# Fitting a nanobody to a nucleotide-handling enzyme

How can one binder satisfy a site that mixes hydrophobic side chains, glycine-rich backbone, histidines, hydroxyl groups and charges of both signs? Nonpolar surface benefits from being covered, but a polar group that loses its water needs a new partner. That is the problem posed by this target, a probable nicotinate-nucleotide adenylyltransferase from Actinomycetota.

Target sequence: MHIDKNLTRIGIFGGTFDPIHVGHLVAAVNAKAQARLDKVLMVVANVPWQKEGTRALTEATTRYEIVKAAIAGVEGLEASDMEIRRGGQSYTIDTVREVARQYPNSELFLVVGADAAGGLDTWERSETLSEMVSLIIVNRPGTRIDASIKRYWRTDFVEIPALDVSSTDIRARVRDGRPLDFLLSRETIDYIARSGIYRNS

Starting nanobody: EVQLVESGGGVVQPGRSLRLSCAASGFTVSDYDMHWVRQAPGKGLEWIGNIGAQGYIDYNPSLKSLVTISRDDSTNTLYLQMNSLRAEDTAIYYCARETLFMDGSFYWGKGTLVTVSS

Co-folded model of the target and the binder:
Amino acid sequence: MHIDKNLTRIGIFGGTFDPIHVGHLVAAVNAKAQARLDKVLMVVANVPWQKEGTRALTEATTRYEIVKAAIAGVEGLEASDMEIRRGGQSYTIDTVREVARQYPNSELFLVVGADAAGGLDTWERSETLSEMVSLIIVNRPGTRIDASIKRYWRTDFVEIPALDVSSTDIRARVRDGRPLDFLLSRETIDYIARSGIYRNS
Amino acid sequence: EVQLVESGGGVVQPGRSLRLSCAASGFTVSDYDMHWVRQAPGKGLEWIGNIGAQGYIDYNPSLKSLVTISRDDSTNTLYLQMNSLRAEDTAIYYCARETLFMDGSFYWGKGTLVTVSS
């Protein structure tokens, strides 16, 4: 009984976060509020398989520390380094299993963008995953979602403001000295300034 | 439906240049972070670079002097210009569209083979 008084509702929001920006933060906060989650775990990817190769990715522990700083003081958001500690490539099924072990009396929700949701059936062991989690699909206005996803997945929809921010554009702004205010948290801006990351051209 | 179709591959002599194309449909390329990735025979995936939705371009530092990424919004097409090709540049070249949120999820093209051979 997933709705009984003893079940904690936990969202799993995975990402590379290189760096985490306002788009990620708005998605997480709105998923938490609209799907009535008690907690959202911001799970930092160790080495996403699509980006494996020559180094273009900030060190995993650095990305984790930035996420921790960015969400500090935000009720119900928590950074997780479990994929970093596990090592190797990050697969969602392995992360979900680890969260289930850590929170055995919980209902688990996978927070994904509407765009990524279109490819869920191709994910590693997607049928098993659909049995373990419900989906929270975060959508921007004007994006269509194929209704067929509900055939396999228990699904909630969350709509957010359309924010056109990407980590690629953030890294470019650091390199050429453009303002970061209101695109990143103050804590993230301060971390970048202290550490000097992203300044290589 | 999101589709990415690479073209322009083939056999090319060392030292020559080649331009690859990625024709996109089902979405507007300028709204997304778009990537070029390659896979040499028997090797893992190697990231070449990306162009962000705002037009900023990042390159793999080891390839930066050899490649140029560009985008033509009027034809919804992504390009990869490769110069001074070497035998080690033999690979299947893919374009990919990064999904919004949940970094590390991509829609992939079918790839186009480039063979650098005398």

All structures and outcomes here are predicted by a model, and none is measured. Residues are numbered sequentially along each chain, without an antibody numbering scheme. Each step makes substitutions in the template, the best nanobody so far, and is judged against it.

## A53→I and L100→I

What do isoleucines do at these CDR2 and CDR3 positions? The modelled interaction stays about the same, and the template is kept.

I53 rests against target S166, where alanine made little contact, but I100 lacks leucine's backbone hydrogen bond to target D115. The pose shifts, binder R97 loses its salt bridge to D115, and binder D103 gains a backbone bond to target G14. Gains and losses may cancel.

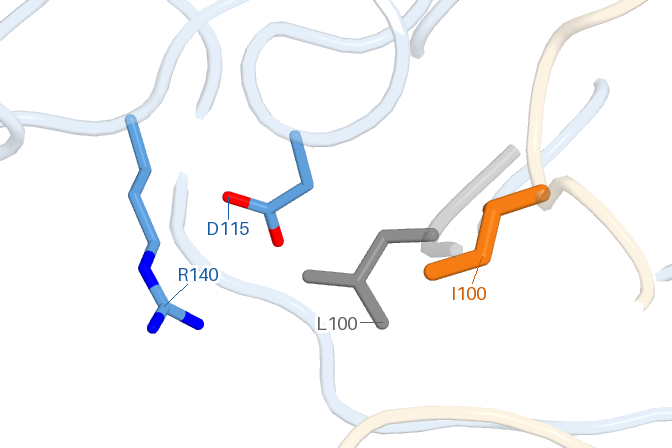
L100→I near target D115 and R140, with the old side chain gray, the new one orange and target residues blue. Throughout, dashed lines are the polar contacts of just the one model drawn; the text follows the consensus of the predictions, so the two can differ.

## T99→A and F106→D

What follows from trimming one CDR3 side chain and making another acidic? The pair is computed to be unfavorable.

T99 lies against target D115 and A116, while F106 has no consistent partner. The variant cannot be placed reliably, so lost packing and added charge both remain possible causes.

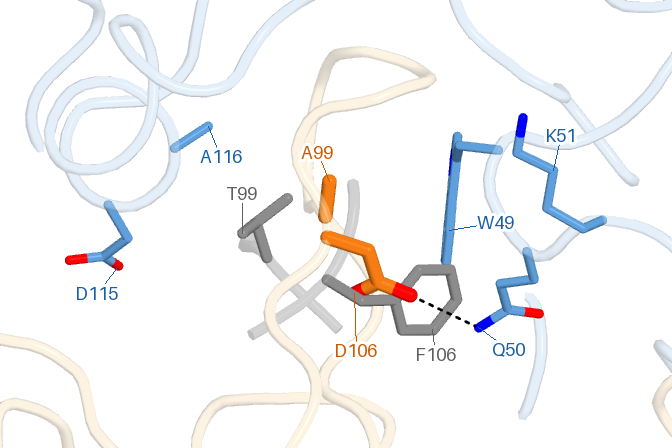
T99→A and F106→D with target W49, Q50, D115 and A116.

## D58→Q

How does a neutral amide compare with this CDR2 acid? It is expected to reduce affinity.

D58 forms salt bridges with target R171 and R175. Glutamine can hydrogen-bond but cannot offset their charge, which probably explains the decline, although the variant has no dependable pose.

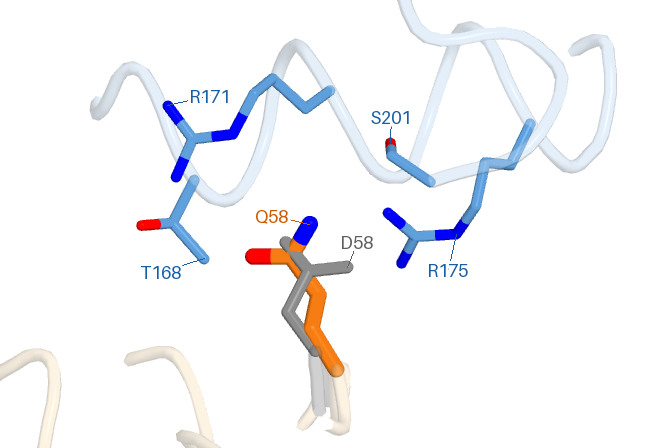
D58→Q beside target R171 and R175.

## G52→R and G104→N

What happens when these glycines acquire side chains? The modelled interaction gets much weaker.

G52 in CDR2 only grazes target T168 and D169, as G104 in CDR3 does target T16 and P48. No trustworthy pose emerges. Either glycine may provide clearance or a backbone shape that larger residues cannot.

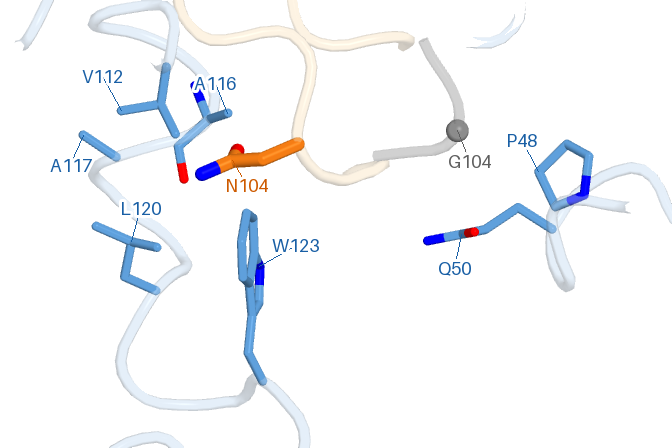
G104→N laid onto the template's pose, near target P48, Q50 and A116.

## F101→Y and F106→Y

Do hydroxyl groups on these CDR3 rings matter? Predicted affinity hardly moves, so the template stands.

F101 contacts target G113 and I160, whereas Y101 lies against target R140 and L163. Y106 reaches target W49, where F106 had no regular contact. With other packing both gained and lost, the interface seems merely rearranged.

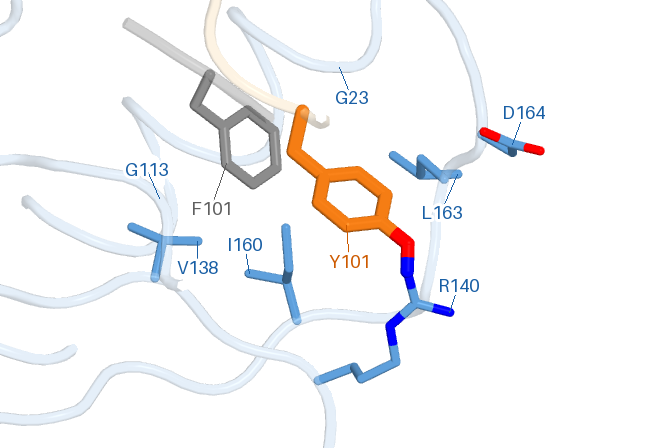
F101→Y among target G113, R140, I160 and L163.

## M102→E

What does a carboxylate do in place of this CDR3 methionine? The modelled interaction gets stronger, and E102 enters the template.

Methionine sits against target F13, G14 and V112. Glutamate instead hydrogen-bonds to target H21, H24 and S167, including the S167 backbone. This cluster of donors probably repays the cost of stripping water from a charge, much as such clusters do around phosphate groups.

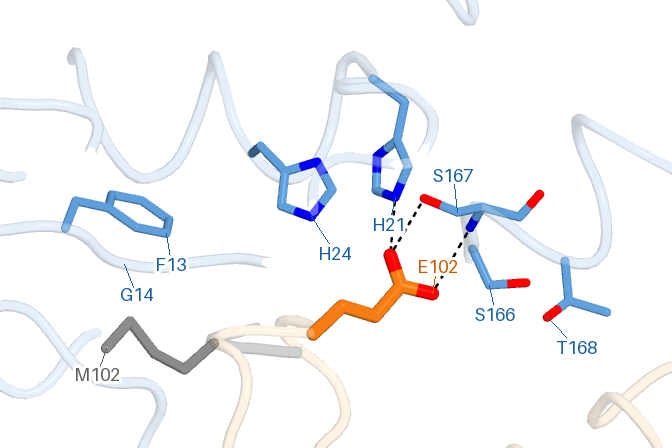
M102→E with target F13, G14, H21, H24 and S167.

## Q54→N

Does the length of this CDR2 amide count? The substitution is computed to be roughly neutral and is not carried forward.

Glutamine leans on target D169, while asparagine hydrogen-bonds to it. The new bond may be worth little more than the packing and bonds to water that it replaces.

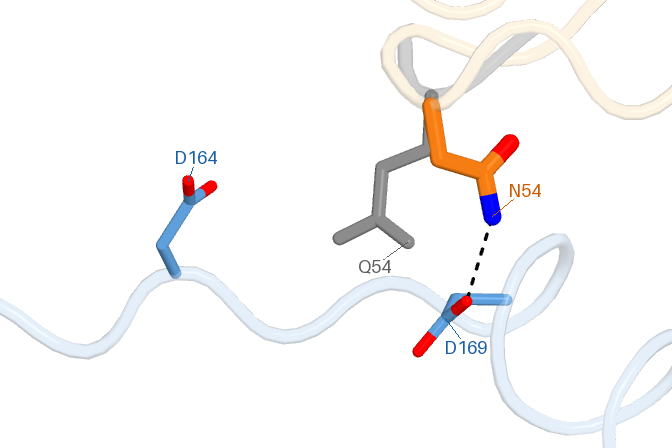
Q54→N beside target D164 and D169.

## F101→W

How does a larger ring fare in CDR3? Expected affinity is essentially unchanged, and F101 stays.

Both rings touch target A27, G113 and V138. Tryptophan adds target F13 but gives up R140, I160 and a backbone bond to H24. The pose shifts, and binder N50 and Y56 lose hydrogen bonds as others form. The pocket apparently accepts the bulk without rewarding it.

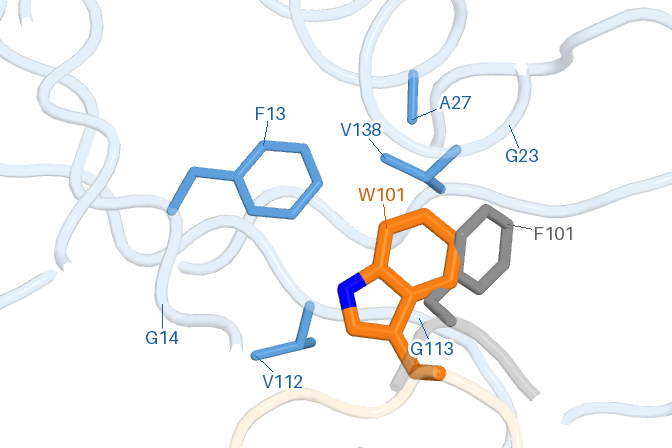
F101→W among target F13, A27, G113 and V138.

## R97→N

What if the arginine at the base of CDR3 becomes a short amide? This is expected to reduce affinity sharply.

R97 forms a salt bridge with target D115, which asparagine cannot reproduce. The variant lacks a reliable pose, so whether that alone accounts for the drop is unclear.

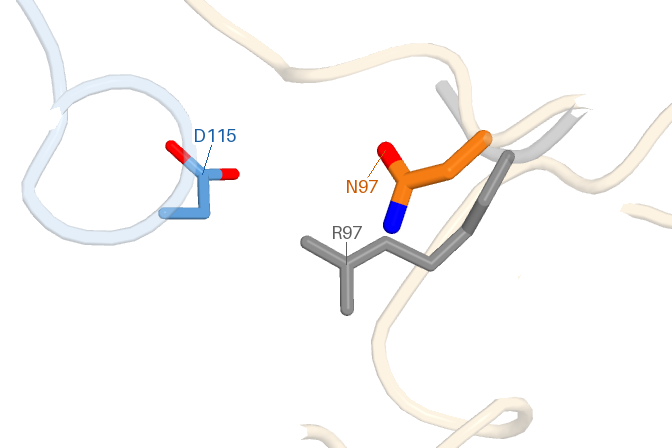
R97→N with target D115.

## R97→L

And what of leucine at the same position? The modelled interaction gets weaker.

L97 finds no lasting partner in place of target D115. The pose shifts, and binder L100 and F101 lose backbone bonds to target D115 and H24. Both replacements remove the charge, yet the first step loses this salt bridge at no net cost, so arginine may also support the loop's shape.

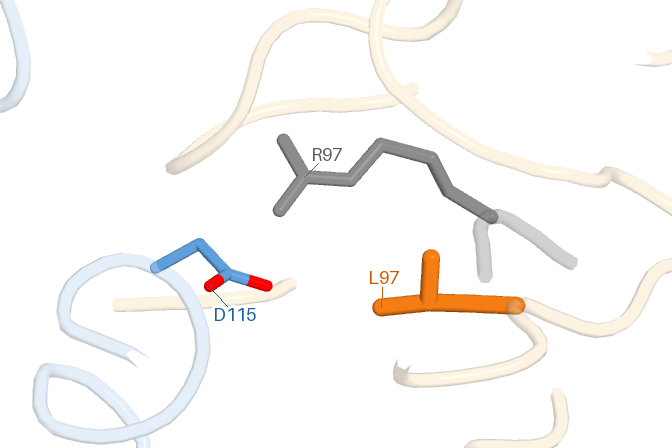
R97→L with target D115.

## N50→W

What comes of putting an indole at this CDR2 position? The substitution is computed to be unfavorable.

N50 hydrogen-bonds to target T168, while tryptophan presses against T168 and D169. The binder moves, its D33 also loses a bond to T168, and its framework V37 and W47 leave target W49. A small polar residue seems better matched to this spot.

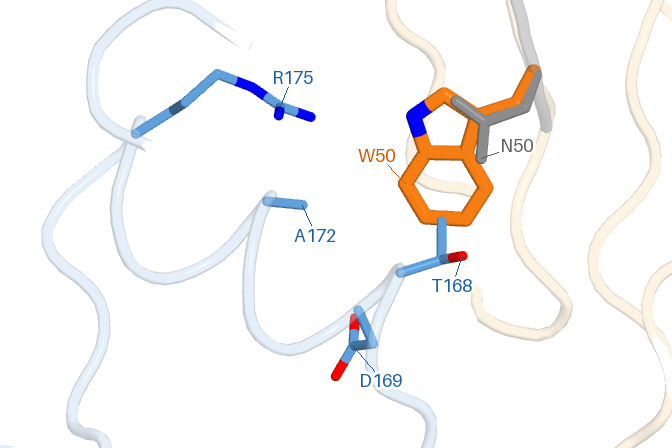
N50→W near target T168 and D169, with the old binder laid onto the new pose.

## D58→E

Does it matter if this acid grows by one methylene? The change is expected to enhance affinity, and E58 joins the template.

Both acids pair with target R171 and R175, so those partners alone do not explain the gain. Extra reach may let the binder settle differently: its Y32 and R97 add contacts with target D115, though T99 loses one, and its F101 meets target G23.

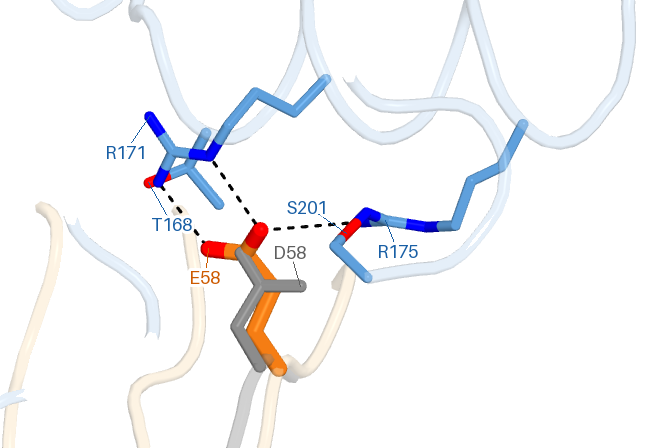
D58→E beside target T168, R171 and R175.

## A53→I and D103→E

What results from a bulkier CDR2 residue together with a longer CDR3 acid? The modelled interaction gets stronger, and both are carried forward.

Unlike alanine, I53 nestles against target D164 and S166, and its backbone bonds to D169. D103 only skims the target, but E103 hydrogen-bonds to target H24, S167 and the F17 backbone, and through its own backbone to T16. The pose shifts, and binder E102 releases target H21.

E103 appears to take over the donor cluster. I53 also features in the earlier neutral pair, but neither substitution is tested alone, so the credit belongs to the combination.

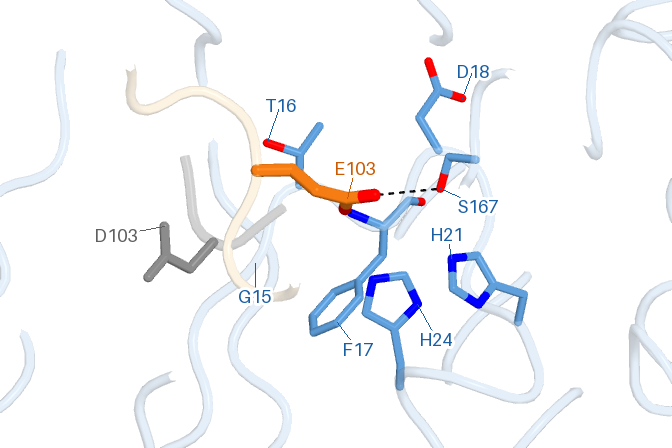
D103→E with target T16, F17, H24 and S167.

## N50→R and Q54→R

How does CDR2 respond to a pair of arginines? They are computed to be strongly unfavorable.

In the template, N50 bonds to target T168, and Q54 to target D164 and D169. The variant has no credible placement. Despite those nearby acids, arginine may be too bulky here, or be repelled by the target's own arginines.

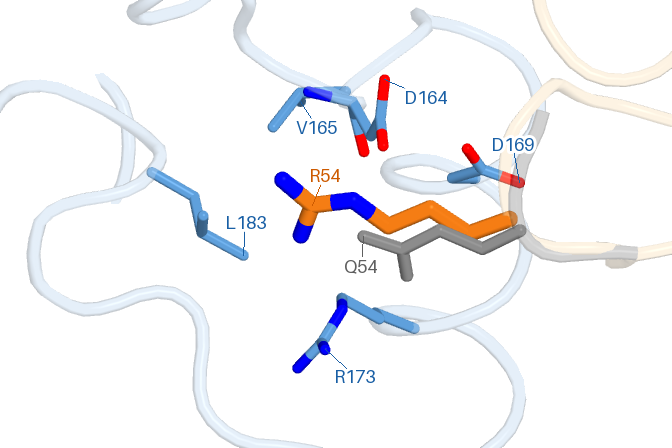
Q54→R laid onto the template's pose, near target D164, D169 and R173.

## F101→V and F106→M

What if both CDR3 rings give way to nonaromatic side chains? Predicted affinity falls.

V101 keeps target F13, G113 and V138 but misses G23, A27, I160 and the backbone bond to H24. M106 loses phenylalanine's contact with target Q50. An underfilled pocket is a plausible cause, though either substitution could contribute.

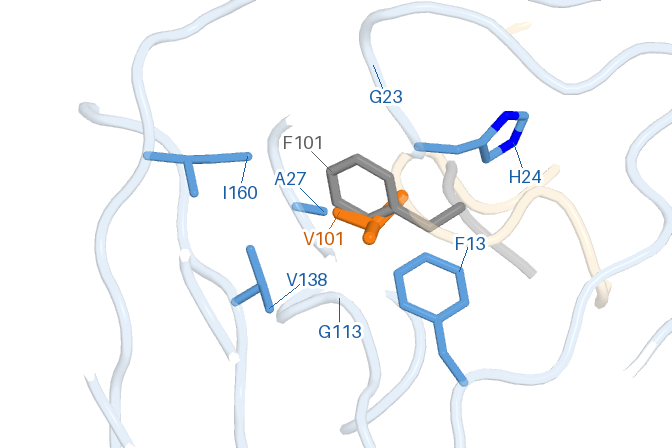
F101→V among target F13, A27, G113, V138 and I160.

## D33→N and G52→Q

What do amides bring to these CDR1 and CDR2 positions? The modelled interaction becomes far weaker.

D33 bonds to target S166 and T168, whereas N33 bonds to S166 and D169. Q52 presses on T168, which glycine only brushes. The pose shifts, and binder N50 also loses its bond to T168. Crowding at position 52 would fit both this result and the earlier G52→R pair, though neither isolates it.

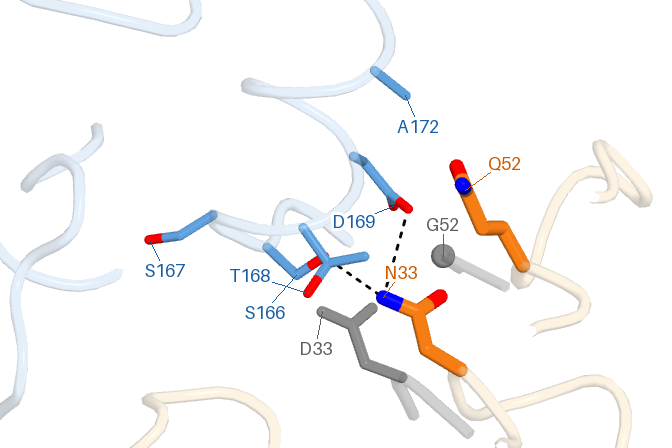
D33→N and G52→Q beside target S166, T168 and D169.

## Y56→K and F101→V

How does valine at 101 fare alongside a CDR2 lysine? The combination is expected to reduce affinity greatly.

Y56 covers target D169, A172 and R178 and hydrogen-bonds to R178. Lysine retains only the A172 packing and brings a positive charge near that arginine. V101 again touches less of its pocket. The drop exceeds that of the other V101 pair, suggesting that K56 carries its own cost.

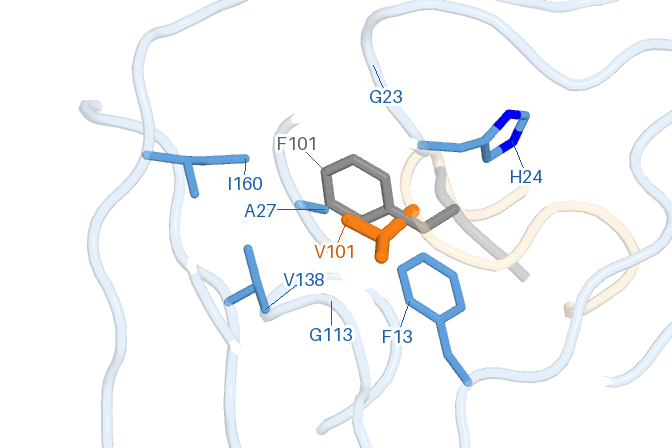
F101→V with target F13, G23, A27 and G113.

## What this target wants from a binder

The best design overall carries A53→I, D58→E, M102→E and D103→E, and its modelled interaction is far stronger than that of the start.

Final nanobody: EVQLVESGGGVVQPGRSLRLSCAASGFTVSDYDMHWVRQAPGKGLEWIGNIGIQGYIEYNPSLKSLVTISRDDSTNTLYLQMNSLRAEDTAIYYCARETLFEEGSFYWGKGTLVTVSS

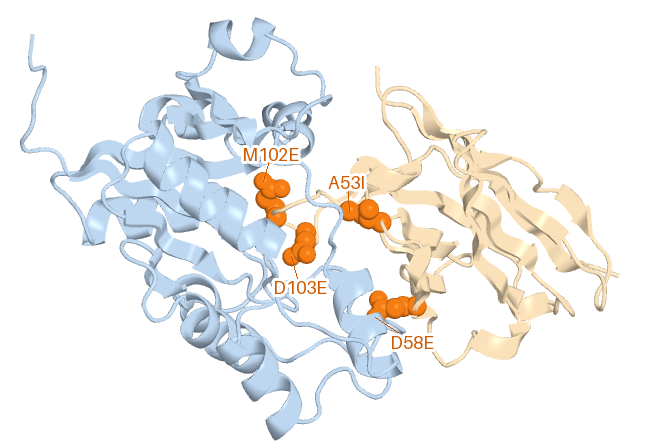
The final complex, with the target pale blue, the binder pale orange and side chains that differ from the start as orange spheres.

In CDR3, the predictions favor an aromatic ring followed by glutamates. F101 fills the pocket lined by target F13, A27, V138 and I160, and larger rings offer no evident advantage. E103 engages the donors around target H24 and S167. E102 ends up bonding to the backbone of target T16 and G113, though it sits near the like charge of D115. Arginine is preferred at 97, even though its salt bridge is not among the final contacts.

Along the target's S166 to R178 stretch, the predictions favor small hydrogen-bonding residues at binder positions 33 and 50, tyrosine at 56, and a long acid at 58 facing target R171. Isoleucine suits 53 in company with E103, and either amide appears acceptable at 54.

They argue against neutralizing 58 or 97 and against bulk at 50. Less certainly, because the evidence comes from paired substitutions, they also discourage replacing the glycines at 52 and 104, shrinking 101, and placing a positive charge beside target R178.